The target is a prolyl 4-hydroxylase alpha subunit Fe(2+) 2OG dioxygenase domain-containing protein from an unclassified Variovorax.

Target sequence: MAGAAARRARATEFAWGAIQGQIVLPDEVAGAAREAGALAYAQAEAEEFCAESVVWLPDAAWMRLCEPLFPAGALLELGFVRTPGQRSRVYSTHGTDAHEDDEGSVFVLVLANDGLTFKQGRQSHRTAPGQWFVFNDRQTHLVKETARSSSYVFWHVPLSRM

Starting nanobody, numbered sequentially along the chain: QVKLQESGGGLVQPGESLTLSCAVSVRIPLIMTLGWYRQAPGKQREMVASIMGDSLTFYLDSVKGRFTVSRDNTKNTVKLQMNSLKPEDTAIYYCNADSANRRSEHNYWGQGTQVTVSS

The predicted pose of the binder on its target:
């Protein structure tokens, strides 16, 4: 019984948005992410450059901090590889509406989260720093804010299914 | 349009110091990342140091402890203090501004300034 249910899950559908793992973030990464999120939130409050609910952070330094953290082996076991030639980005958001995008499979590693909840389908989690998941951005998703929340900072890496 | 102008390059001996400066033609928002890249002959351009806000800094490992990046938003400048210079630091140094928005088209570069550390 357990084997048939597990085989059916593998054969039909990946659990998009479910937390798949945890990485211990280096203090430098966690600290930088909290500070960058605070700056992005302050900028959005001031409405100077960023009137939008999601901003990307400039990525030259972030790539150096994040690239060693990529869990290539674990993702391969889940049936994913990094999409060749596509850039990863670090984003900060203070919440989004429900929406869809067009990348497809996306790896997310949360670097900082001050009170926000990721939602896709039946998945809903206040993602802790260092937790990672894979979601399908073509399906409806959002990052839900509260009155007290500020920033959800994450590394976003396009994937291809094997 | 953002224009970036570097200054302060030159020829120095190993162990000496230089200060590079970059004038930015517009007001610098908090989330714009300003930085320094370098390119030696035959090598890929690499990030050396960058700064977001007043104090969120990033450094290439080989320059940590020797180089310091800082910005002055009242003068719209970013500086790179380069101490204990080595022949391996010889390169053209470029100022860069990378705005925190959705499009990389707001990624601006200066023309570069030569730093030569004699062997």

The structures are computed rather than measured, and every statement about binding is a prediction drawn from them.

## Mutant 1: R27S+N101Q

In the starting binder, Arg27 of CDR1 has no lasting contact with the target, and Asn101 of CDR3 only grazes the target's Trp56. Predicted binding is essentially unchanged, so the starting design remains the running best. Neither new side chain settles against the target, although binder Met52 picks up target Ala36. Both positions probably lie too far out to matter much.

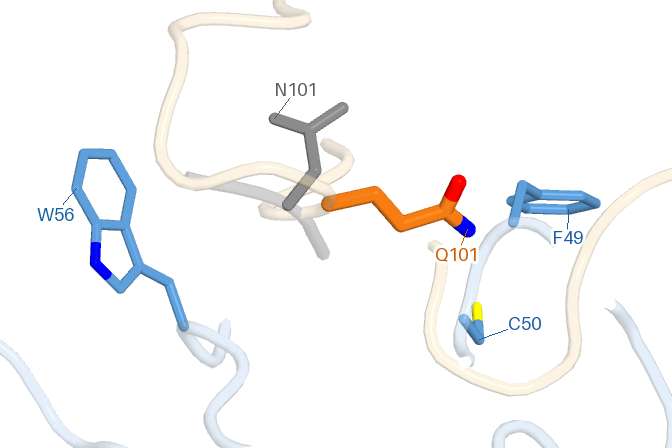
Close-up of N101Q near target Phe49, Cys50 and Trp56, with the old side chain gray, the new one orange and target residues blue. Throughout, dashed lines are the polar contacts of just the one model drawn; a bond that most other predictions lack is treated as absent in the text.

## Mutant 2: L34V+T57K

Neither Leu34 in CDR1 nor Thr57 in CDR2 holds a steady contact with the target. The predicted effect is positive, and this mutant becomes the running best. Val34 and Lys57 stay off the target too, so contacts do not explain the gain, and we cannot tell which mutation supplies it.

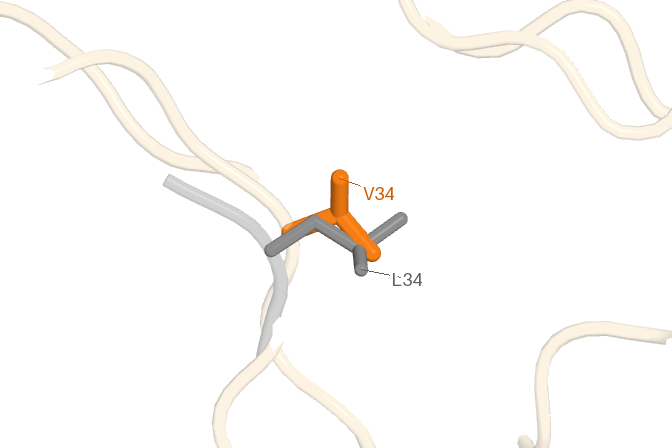
Close-up of L34V, with no target residue near enough to be drawn.

## Mutant 3: L56D

Binder Leu56, in CDR2, lies against Ala32, Glu35, Ala36 and Leu39 of a target helix, and makes a backbone hydrogen bond to Glu35. The mutant is predicted to bind far more weakly and is dropped. The model finds no reliable placement for it. Aspartate would put a negative charge on a largely nonpolar surface beside Glu35, probably adding repulsion to the loss of packing.

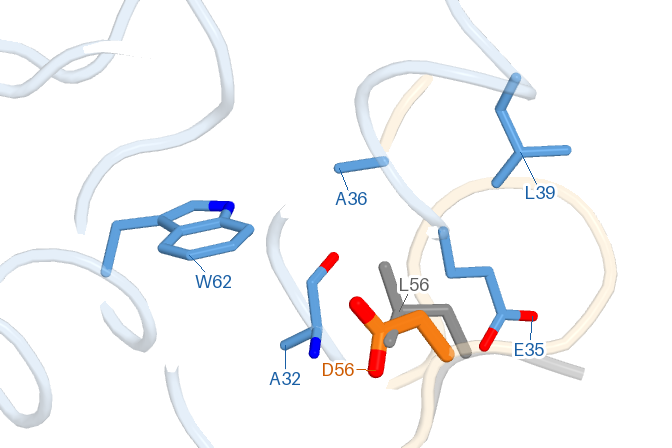
L56D laid onto the earlier design's pose, with target Ala32, Glu35, Ala36, Leu39 and Trp62.

## Mutant 4: P29D+S104N

Pro29 in CDR1 brushes target Gln43, and Ser104 in CDR3 brushes target Trp56. Together the mutations are predicted to impair binding severely, and neither is kept. Both new residues lose touch with the target, and the CDR1 contacts shift: Leu30 leaves target Ala42 and Gln43, Ile31 leaves Ala40, and binder Met32 moves onto Ala40 and Gln43. The proline may have been holding the loop in shape, though it is not tested alone.

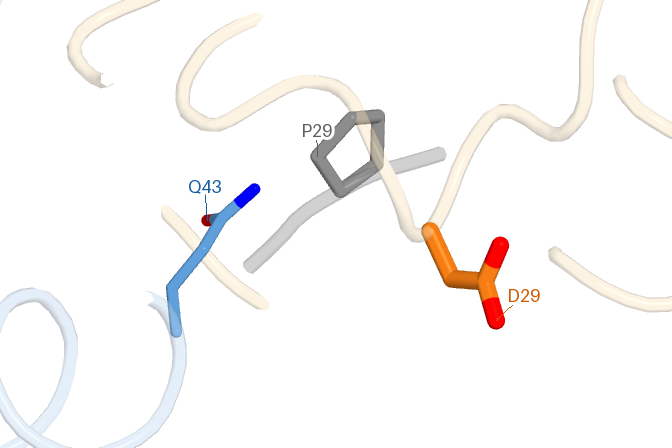
Close-up of P29D beside target Gln43.

## Mutant 5: T33Y+L56G

Thr33 in CDR1 rests on target Pro58, while binder Leu56 covers the helix from Ala32 to Leu39. This mutant ranks far worse, with no dependable docked structure, and is discarded. Glycine removes the leucine's packing altogether, and tyrosine may be too bulky beside Pro58. Either could account for the result.

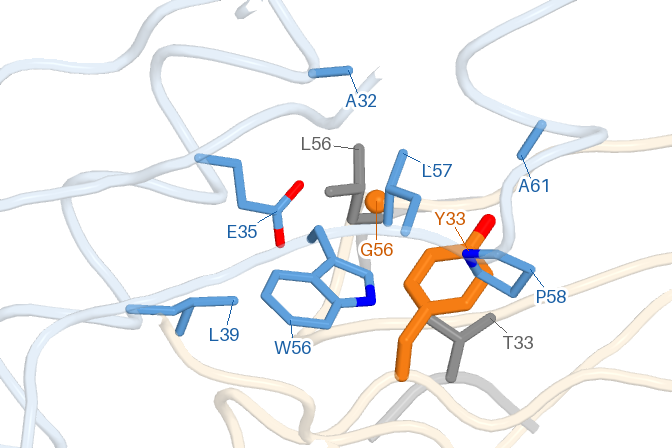
Close-up of T33Y+L56G with target Ala32, Glu35, Leu39, Trp56, Leu57, Pro58 and Ala61.

## Mutant 6: M52R

Met52 in CDR2 sits against target Leu39. The predicted effect is strongly negative, so methionine stays. No convincing complex emerges with arginine. The likely difficulty is burying a charged guanidinium group in a nonpolar spot that a flexible, hydrophobic methionine fills comfortably.

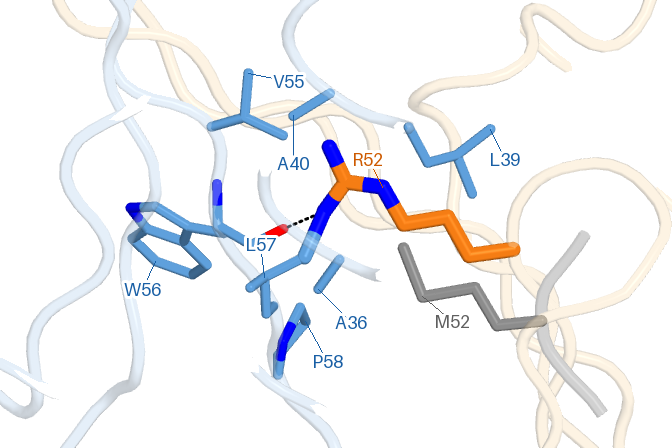
Close-up of M52R among target Ala36, Leu39, Ala40 and Val55 through Pro58.

## Mutant 7: S104Y

Binder Ser104 makes only glancing contact with target Trp56. The mutant ranks about level with the running best and is not adopted. Tyrosine could in principle stack on the indole, but it too merely grazes it, and binder Ile31 loses contact with target Val55. This position seems too peripheral to make use of a ring.

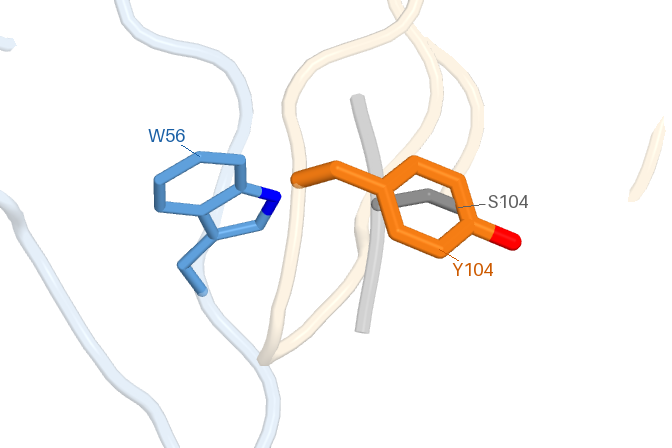
Close-up of S104Y near target Trp56.

## Mutant 8: S55R+R103N

Ser55 in CDR2 hydrogen-bonds to target Glu35, and Arg103 in CDR3 packs against target Glu52 and forms a salt bridge with it. The predicted effect is neutral, and the running best stands. Arg55 makes a salt bridge to Glu35, but Asn103 leaves the target and binder Leu56 loses its backbone hydrogen bond to Glu35. Gains and losses may cancel, or these charge pairs may simply be worth little.

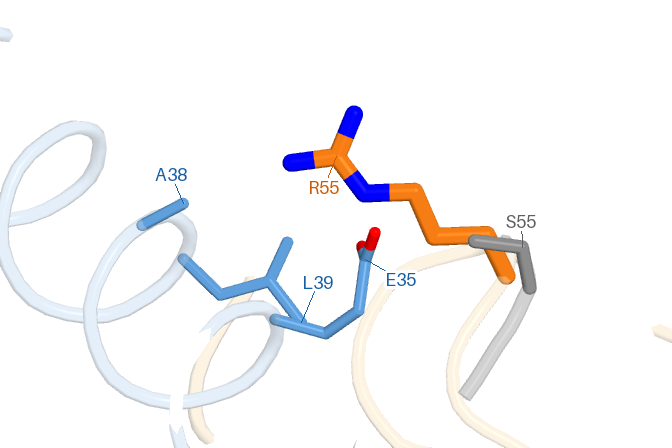
Close-up of S55R with target Glu35, Ala38 and Leu39.

## Mutant 9: V34L+D98F

Binder Val34, which has no steady target contact, reverts to leucine, and the CDR3 mutation replaces Asp98, which lies against target Pro58. Predicted binding hardly moves, and neither change is retained. Leu34 stays off the target, Phe98 reaches Trp56 as well as Pro58, and binder Asn101 gains target Glu52. The reversion could be masking a benefit from the phenylalanine, but the pair cannot show that.

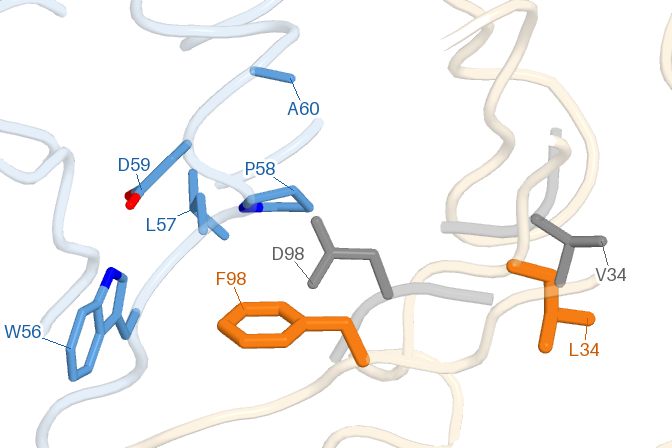
Close-up of V34L+D98F with the target stretch from Trp56 to Ala60.

## Mutant 10: T33I+Y59F

Binder Thr33 touches target Pro58, and Tyr59 in CDR2 skims target Arg64. This mutant ranks neither better nor worse to any real degree, so the running best is unchanged. Ile33 and Phe59 reproduce the old contacts. Each mutation removes a hydroxyl while roughly preserving shape, which suggests that neither hydroxyl is important.

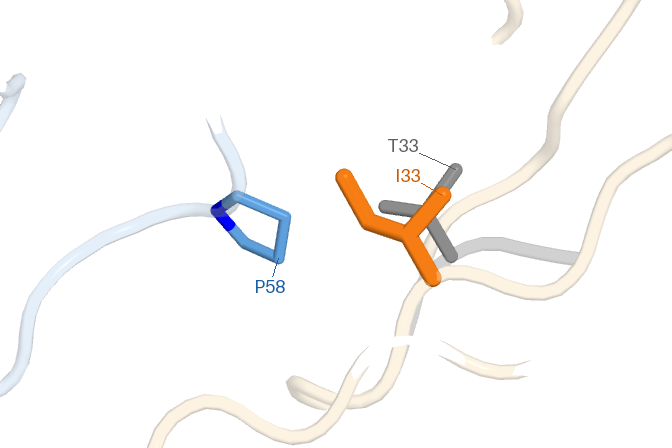
Close-up of T33I against target Pro58.

## Mutant 11: G53L+R103N

Gly53 in CDR2 just reaches target Leu39, and binder Arg103 pairs with target Glu52. The result is a much poorer predicted binder and is set aside. It cannot be docked with confidence. Since R103N was tolerated alongside S55R, suspicion falls on Leu53, which may crowd the helix or strain a turn that needs glycine.

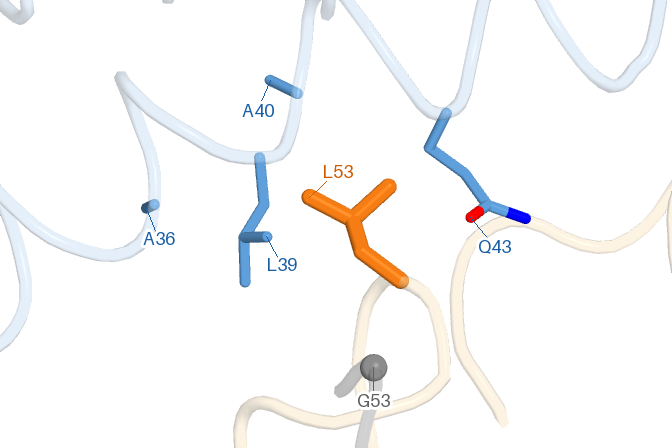
Close-up of G53L with target Ala36, Leu39, Ala40 and Gln43.

## Mutant 12: A100L

Ala100 in CDR3 packs against Trp56 on a target strand. The mutation is predicted to impair binding, and alanine is retained. Leucine still meets Trp56 but finds no new partner, while binder Ile31 loses target Val55. The extra bulk may hold the neighboring CDR1 slightly away from the strand.

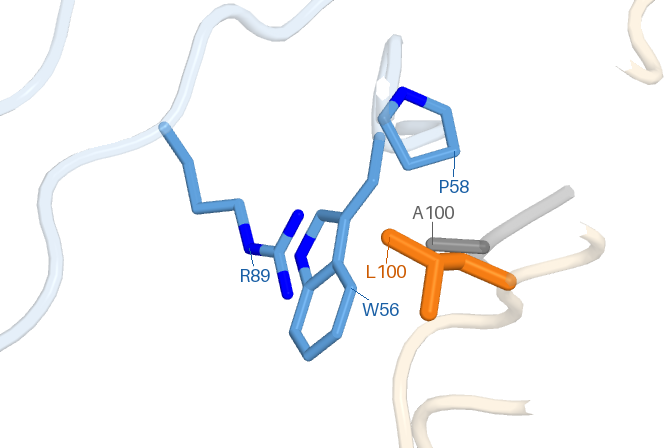
Close-up of A100L with target Trp56, Pro58 and Arg89.

## Mutant 13: G53S+Y59K

Binder Gly53 and Tyr59 lightly touch target Leu39 and Arg64, respectively. This pair is predicted to bind much more weakly and is not carried forward. Ser53 hydrogen-bonds to Glu35 and packs against Leu39, and Lys59 makes a backbone hydrogen bond to Arg64. However, binder Leu56 loses its backbone bond to Glu35, and Phe58 comes off target Ala32.

The new bonds seem to come at the cost of how CDR2 sits on the helix. Both replacements of Gly53 appear in poor mutants, consistent with a need for glycine, but neither is isolated, and a lysine near Arg64 could also hurt.

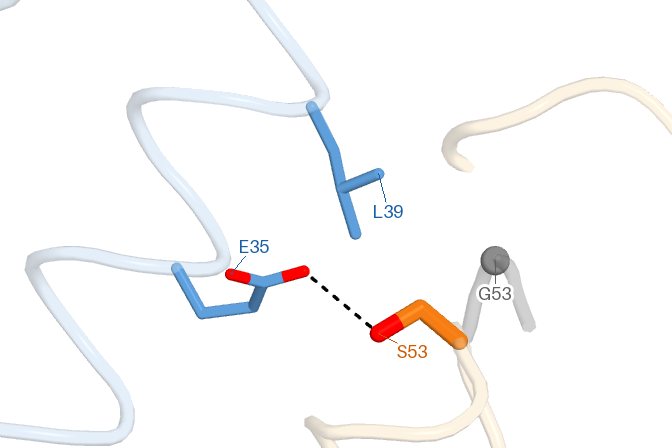
Close-up of G53S with target Glu35 and Leu39.

## Mutant 14: D98V

Binder Asp98 lies against target Pro58, next to the target's Asp59. The mutation is predicted to improve binding, and this becomes the running best. Valine keeps the Pro58 contact, and binder Phe58 gains Asp59. A compact hydrocarbon probably suits the proline ring better than a carboxylate does, and removes a negative charge near Asp59. Phe98 removed that charge too without a net gain, perhaps because of its size or the accompanying V34L.

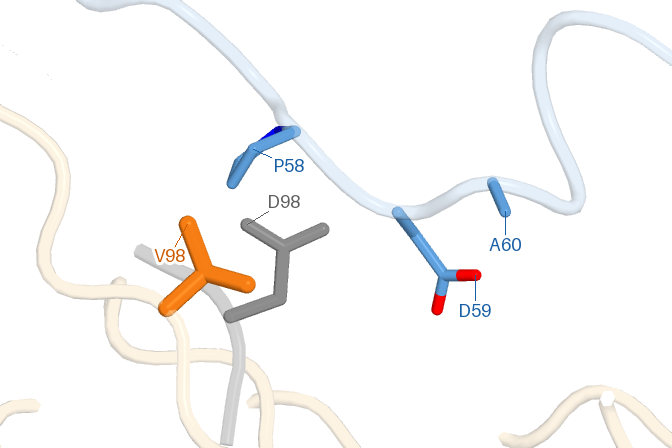
Close-up of D98V with target Pro58, Asp59 and Ala60.

## Mutant 15: L56F

In the running best, binder Leu56 packs against target Ala32, Glu35 and Ala36, with its backbone bond to Glu35. Phenylalanine ranks far worse, so leucine stays. The ring keeps Ala32 and the backbone bond, but exchanges packing on Glu35 and Ala36 for Trp62. Binder Thr33 and Ser50 lose target Asp59, and Phe58 loses Ala32.

New salt bridges, from binder Asp61 to target Arg64 and binder Glu105 to target Arg89, do not compensate, nor does binder Met52 reaching Ala36. Taken with the aspartate and glycine mutants, this suggests that the site needs leucine's shape as well as its hydrophobicity.

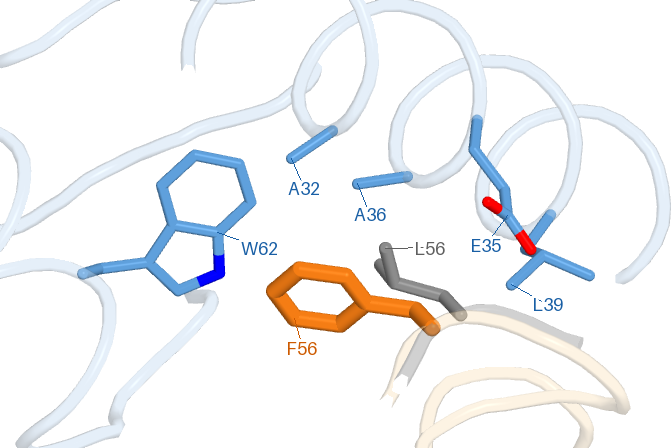
Close-up of L56F with target Ala32, Glu35, Ala36, Leu39 and Trp62.

## Mutant 16: L30I+R103K

Leu30 in CDR1 packs against target Ala42 and Gln43, with a backbone hydrogen bond to Gln43, while binder Arg103 now only grazes target Glu52. The mutant is predicted to bind more tightly and becomes the running best. Ile30 keeps the old contacts and adds Leu39, and Lys103 skims target Trp56 and Arg89. Backbone hydrogen bonds appear from binder Ile31 to target Gln43 and binder Arg102 to target Tyr91, and binder Met52 gains Ala36. Both loops may be better seated, but the credit cannot be divided between the mutations.

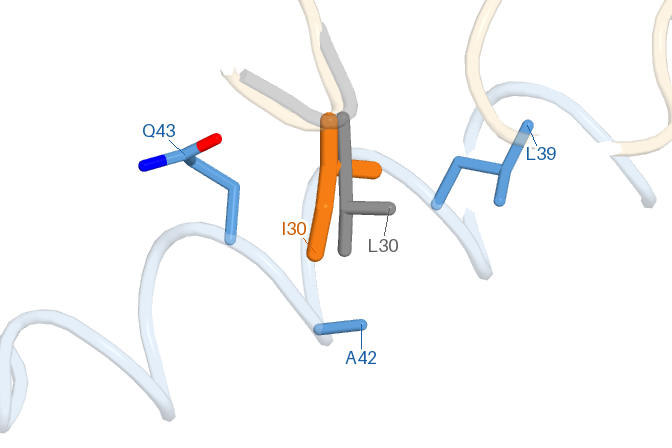
Close-up of L30I with target Leu39, Ala42 and Gln43.

## What the target wants

The best design overall carries L30I+L34V+T57K+D98V+R103K. It ranks far better than the start, and its interface is modeled with confidence.

Final sequence: QVKLQESGGGLVQPGESLTLSCAVSVRIPIIMTVGWYRQAPGKQREMVASIMGDSLKFYLDSVKGRFTVSRDNTKNTVKLQMNSLKPEDTAIYYCNAVSANRKSEHNYWGQGTQVTVSS

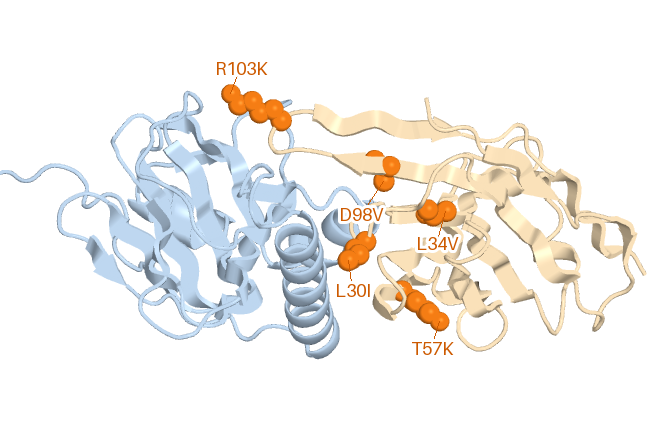
The whole final complex, with the target pale blue, the binder pale orange and side chains that differ from the start as orange spheres.

The predictions favor closely fitted hydrophobic side chains along the target helix from Ala32 to Gln43. Binder Leu56 and Met52 are the clearest requirements, with Phe58 spanning from target Ala32 to Ala61, Trp62 and Leu65. Binder Ile30 and Ile31 cover the Gln43 end, where backbone hydrogen bonds support the packing.

Over target Trp56 and Pro58, the models favor compact nonpolar residues, namely binder Val98 and Ala100. Polar contacts complete the interface: binder Ser55 to target Glu35, Ser50 to Asp59, Arg102 to Tyr91 and Asp101, and Glu105 to Arg87. Of these binder residues, only Ser55 was varied.

The predictions argue against arginine at binder position 52, an acid or aromatic ring at 56, and extra bulk at 100. Gly53 and Pro29 are probably best preserved, though that evidence comes from paired mutations. Added salt bridges or hydrogen bonds bring no predicted benefit in mutants that also disturb the fit of CDR2 against the helix.